A binder for this site has to cover a surface of mixed chemistry, where leucine, methionine and tyrosine side chains lie among arginines and carboxylates on short helices and loops. It must bury the apolar groups without stranding the charges. The target is an HTH araC/xylS-type domain-containing protein from Bacteroidota, possibly a single domain of it, and the binder is a nanobody.

Target sequence: MTYYQHIVLNLHRRLYPNEDIRARIIQAKRYIDRHYYLALSLDKMASEVFLSKFHFIRIYRKYYGKTPYAYLKEVRLARAKELLRSGMPIKDVCYAVGFDSIPSFTRLYKEWTGTSPGKQMSNSG

Starting nanobody: QVQLQESGGGLVQAGGSLRLSCAASGSISEIYLVGWYRQAPGKQREFVAISFVRGTSYAGSVKGRFTISRDNAKNTVYLQMNSLEPEDTAVYYCNVLLPPDLYWGQGTQVTVSA

Folding the sequences together gives this model.
């Protein structure tokens, strides 16, 4: 851990002294990690940690630097990459990781990786 | 630690049948998604079959001959392979998604003689 990272962590602790809120946001990230493949709404995620939707989004972004939905998309796309490399058909990968729309999945995947799902499958490296 | 064990492979005559099994042990969660893949000597691994709550798909080369199924009580998945041909000769691998993680089996050899 660099000196800069240490200073940021100490500042963060002083700005957010409520350990109960900190524990809830850690629980929220863990919930997303474990349930990304389901139809996950902001209301559902916020309710799992006993926060209102807007309070949840604001606090989550403060702690993790991205919105809960941005994180969810990231987790889904990372798993999708593994499944595409295994040879699983694109439409099945899309639905297996929790996306509802193949065109939307394809666009997001290319934006995130720089490579289309089809090219990822043919390029097993 | 989750482990997958494939079994049911072996030597069979063309036109015959085999049933592959893939048993998951060491898992708390149920199997969400199962896939079967195969790799013949000198060839790239190819998709054979997949099953999860939102769909079941087969490779065109095996459609109508192979059937994927599961027994969640035993945490075991199956591939019924009928009308086998020499071109089906390969090492067969299962993989499973036991959320949040994906696991691969070690493979089982299927050899189809003319």
């Amino acid at each position: 851990m660099t000196y800069y990272q240490h200073i940021v962590l100490n500042l963060h602790r002083r700005l957010y002294p409520n350990e109960d809120i900190r524990a809830r946001i850690i629980q929220a990230k863990r919930y997303i990690d474990r349930h990304y493949y389901l139809a996950l709404s902001l209301d559902k995620m916020a309710s799992e940690v006993f926060l209102s939707k807007f309070h949840f989004i604001r606090i989550y972004r403060k702690y993790y630097g991205k919105t809960p939905y941005a994180y969810l998309k990231e987790v889904r796309l990372a798993r999708a990459k593994e499944l595409l490399r295994s040879g699983m058909p694109i439409k099945d990968v899309c639905y297996a990781v929790g996306f509802d729309s193949i065109p939307s999945f394809t666009r997001l995947y290319k934006e995130w990786t720089g490579t289309s799902p089809g090219k990822q499958m043919s390029n097993s490296g | 630690q989750v482990q997958l064990q494939e079994s049911g492979g072996g030597l069979v005559q063309a036109g015959g049948s085999l049933r592959l099994s893939c048993a998951a042990s060491g898992s708390i969660s149920e199997i969400y998604l199962v896939g079967w893949y195969r790799q013949a000597p000198g060839k790239q691994r190819e998709f054979v079959a997949i099953s999860f709550v939102r769909g079941t798909s087969y490779a065109g080369s095996v459609k109508g001959r192979f059937t994927i199924s599961r027994d969640n009580a035993k945490n075991t998945v199956y591939l019924q392979m009928n009308s086998l041909e020499p071109e089906d000769t390969a090492v067969y691998y299962c993989n499973v998604l036991l959320p949040p993680d994906l696991y691969w089996g070690q493979g089982t050899q299927v050899t189809v003689s003319a």

Every structure and binding outcome here comes from computation, not measurement. Numbering runs sequentially along each chain, without an antibody scheme. All replacements are in the nanobody, and each round is compared with the reference, the best design so far.

Round 1 changes L to W at position 33 in CDR1, and predicted affinity falls sharply. The leucine rests against target M88, whereas the tryptophan variant yields no reliable bound structure. The indole is probably too large for the space beside the methionine.

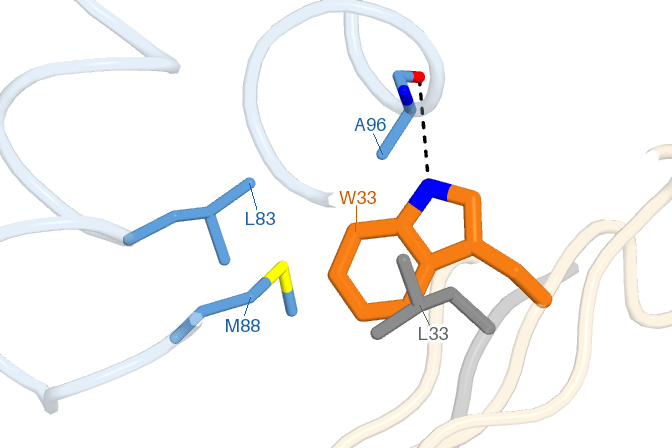
L to W at position 33 near target L83, M88 and A96, with the old side chain gray, the new one orange and the target's residues blue. These views use one predicted model apiece and draw its polar contacts as dashes; only those that persist from model to model count as bonds in the text.

Round 2 combines R to L at position 54 and S to R at 57 in CDR2 with P to L at 99 and D to W at 101 in CDR3. The result is a poorer predicted binder. L54 still touches target Y95 but cannot keep the salt bridge to target D100, and W101 gives up the one to target R79. R57 turns a hydrogen bond with target D92 into a salt bridge, while L99 stays on target Y37. Lost charge pairing may outweigh the gain, though no replacement is isolated.

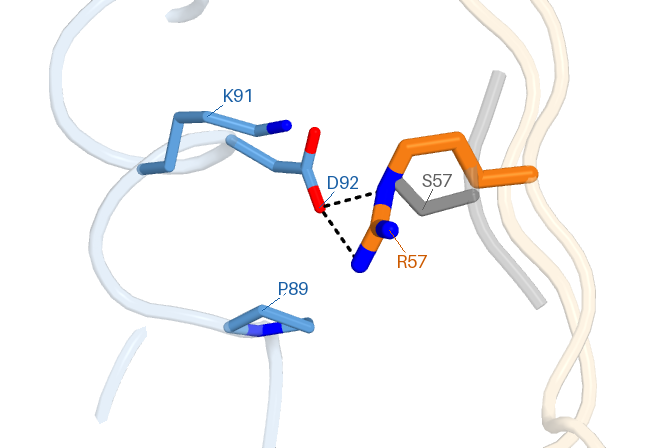
S to R at position 57 beside target P89, K91 and D92.

Round 3 brings Y to L at position 32 in CDR1, I to M at 50 and S to A at 57 in CDR2, and P to K at 99. The set is computed to be strongly unfavorable, with no dependable docking. In the reference, Y32 lies against target Y37 and A96 and hydrogen-bonds to the A96 backbone, and I50 meets target M88 and D92. Removing the hydroxyls at 32 and 57 could hurt, as could putting a charge where P99 meets target Y37.

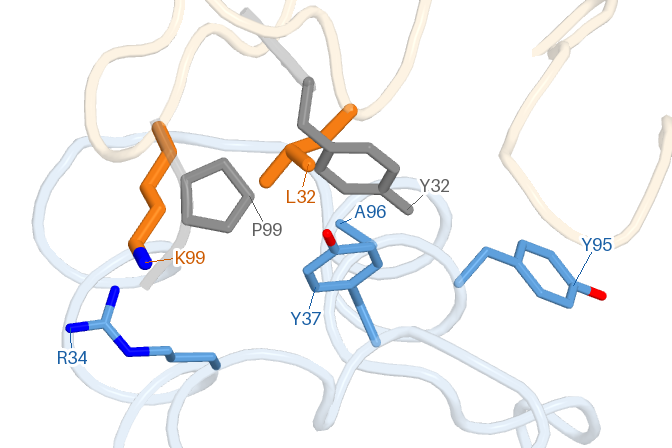
Y to L at position 32 and P to K at 99, with target R34, Y37, Y95 and A96.

With P to E at position 100 in CDR3, round 4, predicted affinity rises. The glutamate keeps the backbone hydrogen bond to target R79 and adds a salt bridge to target R34. Nearby, binder P99 gains contacts with both arginines and binder L97 reaches target L83, although binder F52 leaves target D92. Charge pairing and a better seated loop are both plausible causes. This design becomes the reference.

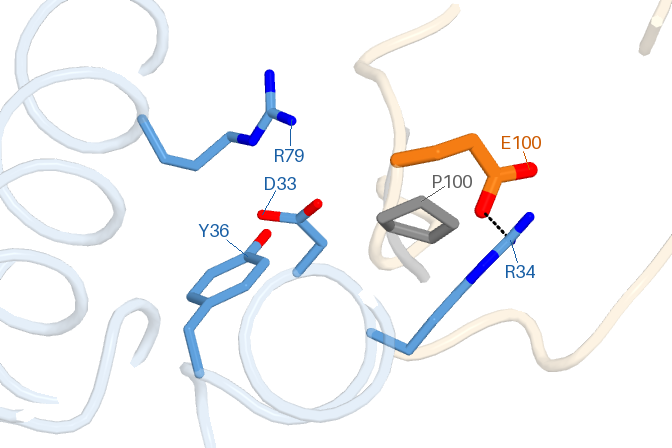
P to E at position 100 among target D33, R34, Y36 and R79.

Round 5 makes F to I at position 52, R to A at 54 and S to N at 57 in CDR2, plus L to I at 102 in CDR3. It underperforms badly in silico, leaving no trustworthy complex to inspect. The set alters the contacts of F52 with target Y95 and A96, R54 with Y95 and D100, S57 with D92, and L102 with L83, so blame cannot be assigned.

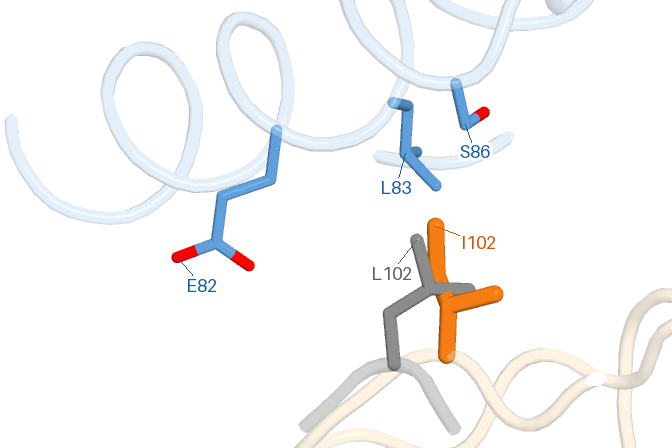
L to I at position 102 near target E82, L83 and S86.

Round 6 tests P to I at position 99, which is predicted to be damaging. Isoleucine keeps the packing on target R34 and the backbone bond to R79, but loses target Y37 and the backbone bond to Y36. Binder E100 also loses its salt bridge, and binder Y32 its packing on target A96. Removing the proline ring may shift the loop in this background.

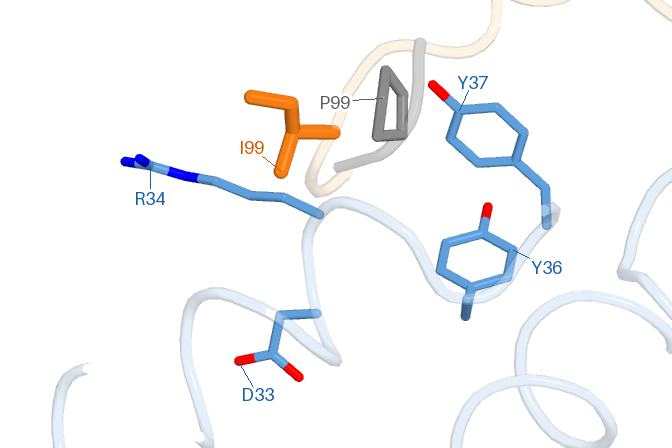
P to I at position 99 with target D33, R34, Y36 and Y37.

Round 7 pairs G to Y at position 55 in CDR2 with the same P to I at 99, and the pair outperforms the reference in silico. Glycine has no lasting contact, whereas tyrosine hydrogen-bonds to target D92 and lies against D92 and Y95. Binder R54 lets go of target Y95 and D100. I99 touches target R34 and now bonds through its backbone to Y36. Since I99 alone is computed to be unfavorable, the tyrosine appears to supply the gain. Both replacements enter the reference.

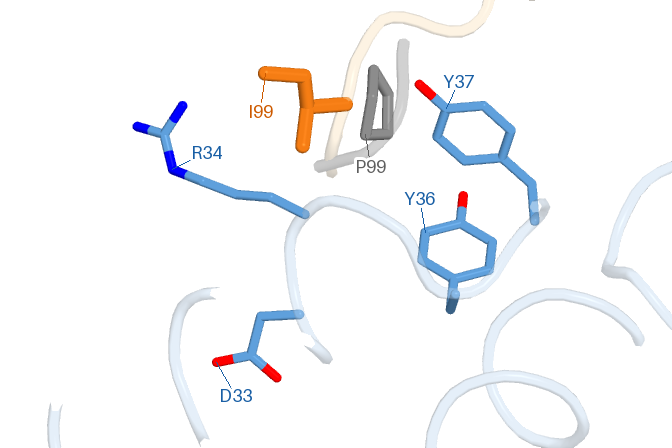
P to I at position 99, shown against target D33, R34, Y36 and Y37.

In round 8, D to R at position 101 leaves predicted affinity essentially level. The aspartate by now only grazes target R79, and so does the arginine, which probably explains why reversing the charge matters so little. The reference stands.

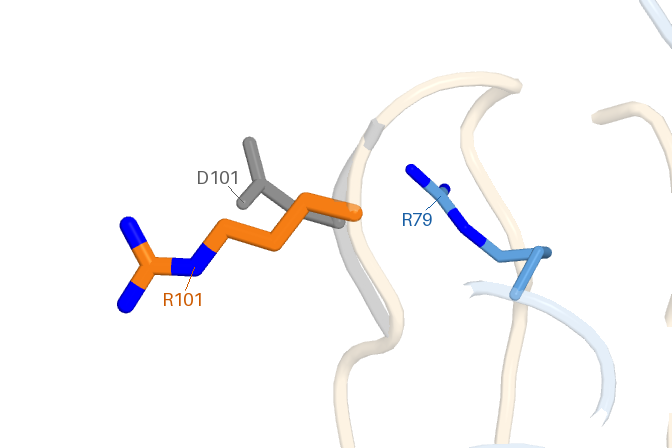
D to R at position 101 next to target R79.

Round 9, L to D at position 98 in CDR3, is predicted to be tolerated but is not kept. Neither side chain holds a contact with the target. Binder D101 moves near the like charge of target E82 and binder I99 loses its backbone bond to target Y36, at no evident cost.

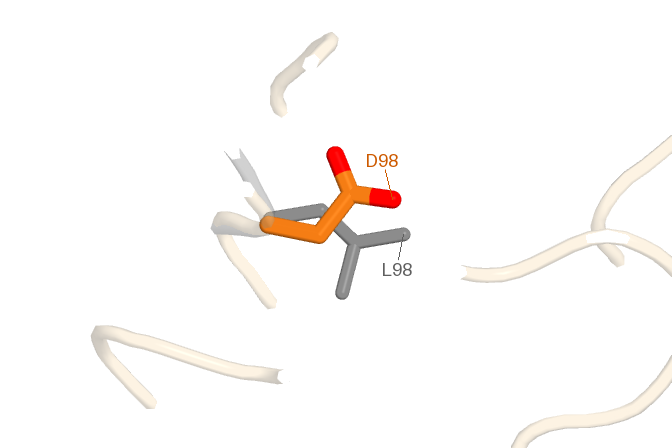
L to D at position 98, with no target residue close enough to draw.

Round 10 introduces E to L at position 100 and D to N at 101, and predicted affinity hardly moves. Leucine preserves the backbone bond to target R79 and lies against D33, Y36 and R79, while asparagine stays clear of the target. Binder L97 and L102 lose packing on target R79 and L83, respectively, perhaps offsetting this. The reference keeps E100, although its charge looks dispensable here.

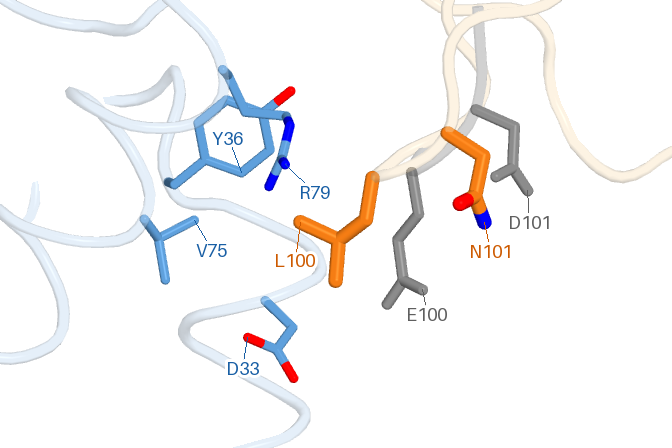
E to L at position 100 and D to N at 101, with target D33, Y36, V75 and R79.

In round 11, S to Y at position 57 and L to Y at 102 make a far poorer predicted binder, with no convincing bound arrangement. Serine hydrogen-bonds to target D92, and leucine sits against target E82 and L83. Either new ring could crowd its neighbors.

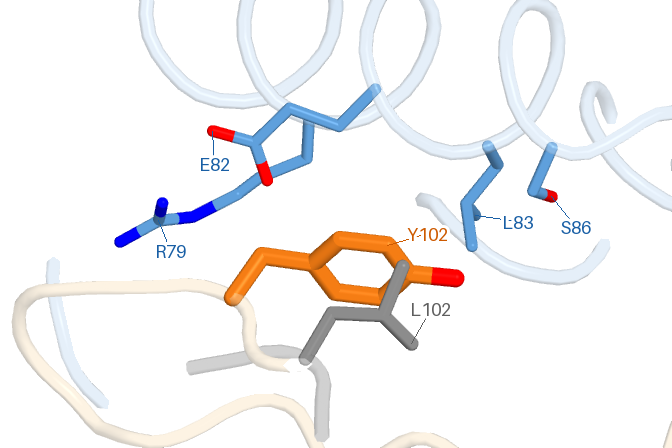
L to Y at position 102 beside target R79, E82, L83 and S86.

Round 12 joins I to T at position 50 and T to I at 56 in CDR2 with L to F at 97 and D to R at 101 in CDR3. The combination is predicted to be advantageous and becomes the reference. T50 retains target M88 and D92, position 56 stays out of contact, and R101 brushes target E82. F97 extends the leucine's contact with target R79 to L83, which binder L102 vacates. Binder Y32 regains packing on target A96, F52 reaches M88, and the backbone bond to R79 passes from binder E100 to I99. Broader apolar packing is a reasonable explanation, but no single replacement can take the credit.

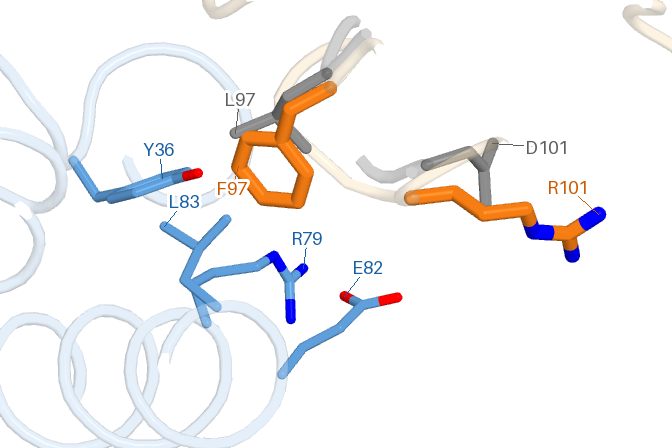
L to F at position 97 and D to R at 101, with target Y36, R79, E82 and L83.

Round 13 has I to F at position 31 in CDR1 and V to G at 53 in CDR2, and is computed to be neutral. Neither position engages the target steadily, before or after. Some packing by binder Y32 and I99 is lost, while binder L33 gains target L83. The reference is unchanged.

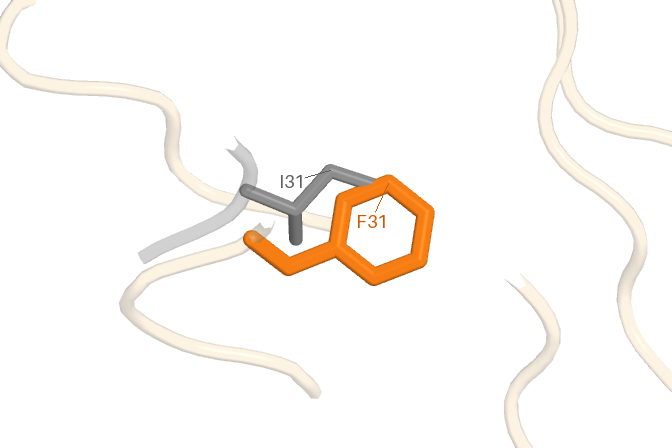
I to F at position 31, with no target residue within drawing range.

For Y to N at position 55, round 14, predicted affinity stays about the same. Asparagine gives up the tyrosine's contacts with target D92 and Y95, while binder F52 picks up D92. The contacts do not fully explain this tolerance, but Y55 seems less necessary in this background than on its arrival. It stays in the reference.

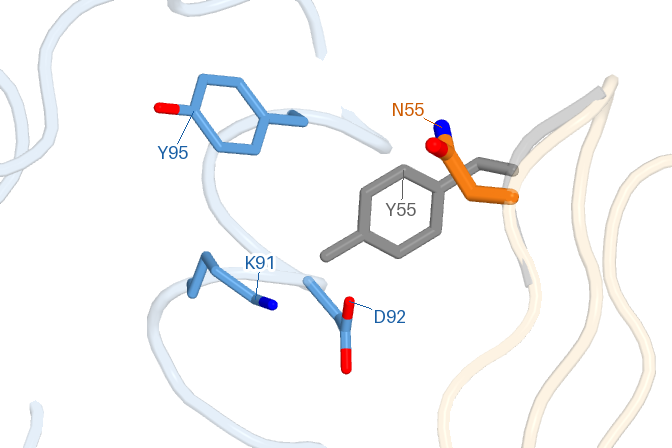
Y to N at position 55 near target K91, D92 and Y95.

Round 15 makes F to I at position 52, I to L at 99, E to L at 100 and L to Q at 102. Predicted affinity falls steeply. I52 keeps target A96 but loses M88 and Y95. L99 retains only target R34, dropping Y36, Y37 and its backbone bonds, although L100 takes over the bond to R79. Q102 loses the leucine's packing and backbone bond at target E82, and binder Y32 leaves A96. The interface seems to loosen in several places together.

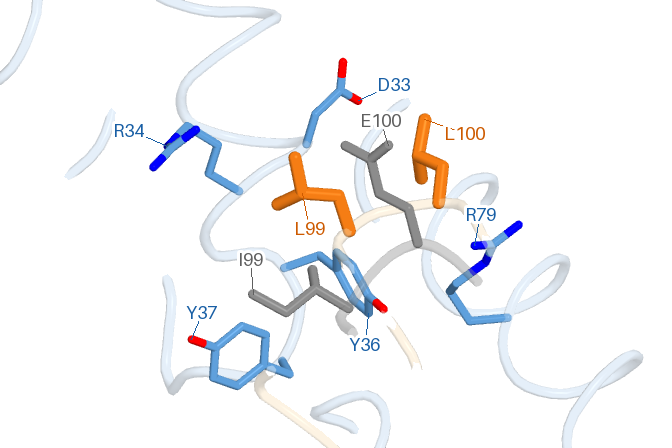
I to L at position 99 and E to L at 100, with target D33, R34, Y36, Y37 and R79.

Round 16, S to L at position 29 in CDR1, makes no clear difference in silico and is not adopted. Neither residue has a sustained target contact, so the added apolar surface presumably has nothing to cover.

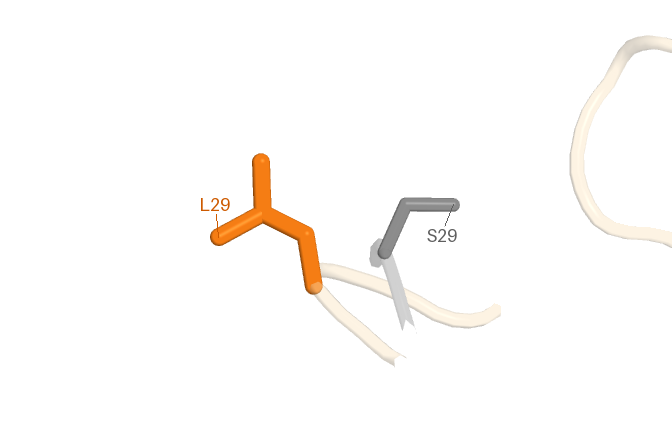
S to L at position 29, with no target residue near enough to show.

In round 17, F to R at position 52 with L to M at 102 is computed to be unfavorable. Arginine leaves target M88 and Y95, touches Y37, and hydrogen-bonds to Y36 and the A96 backbone. Binder Y32 loses its own hold on target Y37 and A96, suggesting that arginine displaces it. M102 trades target E82 for L83 and S86 and may share the cost.

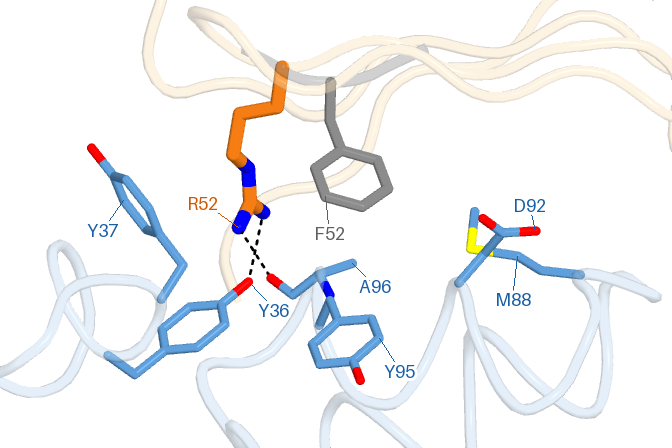
F to R at position 52 among target Y36, Y37, M88, D92, Y95 and A96.

Round 18 changes I to F at position 99, which is predicted to be tolerated without gain. Phenylalanine loses packing on target R34 and Y36 but keeps Y37 and the backbone bonds to Y36 and R79. Those retained contacts may be sufficient. The reference keeps isoleucine.

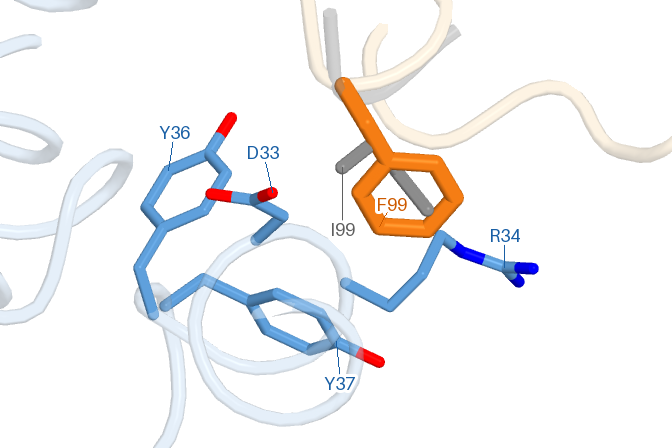
I to F at position 99 beside target D33, R34, Y36 and Y37.

Round 19 tries F to I at position 52 alone, giving a poorer predicted binder. Isoleucine still touches target Y95 and A96 but no longer M88, and a new contact between binder L33 and target L83 does not compensate. The longer, flat ring probably spans this patch better.

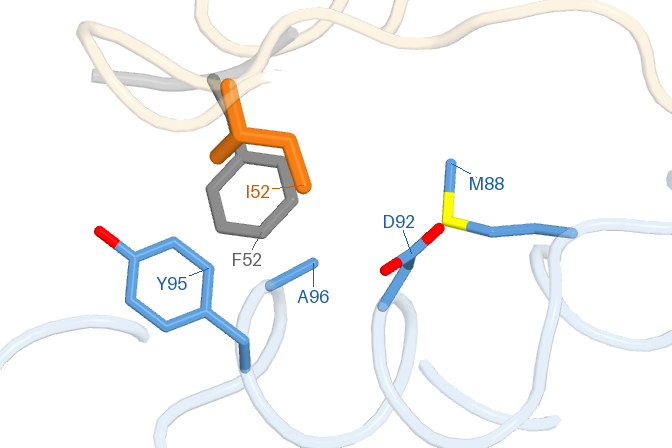
F to I at position 52 with target M88, D92, Y95 and A96.

The best design overall is the reference from round 12, a far better predicted binder than the start, with a confidently modelled interface. It carries the replacements T50, Y55, I56, F97, I99, E100 and R101.

Final nanobody: QVQLQESGGGLVQAGGSLRLSCAASGSISEIYLVGWYRQAPGKQREFVATSFVRYISYAGSVKGRFTISRDNAKNTVYLQMNSLEPEDTAVYYCNVFLIERLYWGQGTQVTVSA

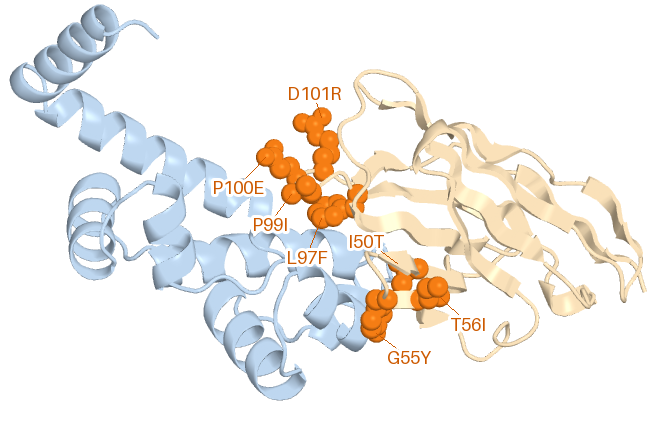
The final complex, with the target pale blue, the binder pale orange and side chains that differ from the start as orange spheres.

The predictions favor a binder that covers the target's M88, Y95 and A96 patch with well-fitted apolar groups: phenylalanine at position 52, leucine at 33, and tyrosine at 32, which also bonds to the A96 backbone. Binder T50, Y55 and S57 surround target D92, though Y55 proves replaceable in the final background. Framework Y37, F47 and W104, never varied, cover the target's S86 to P89 stretch.

In CDR3, the favored design lays F97 on target R79 and L83, and L102 on E82. It holds isoleucine or phenylalanine at 99, with backbone bonds to target Y36 and R79. Charge at binder positions 100 and 101 appears optional, and the replacements tried at 29, 31, 53 and 98 change little.

The predictions argue against tryptophan at 33 and against losing the ring at 52. They also disfavor every design altered at 32, 57 or 102, although those replacements come only in groups and their individual costs remain uncertain.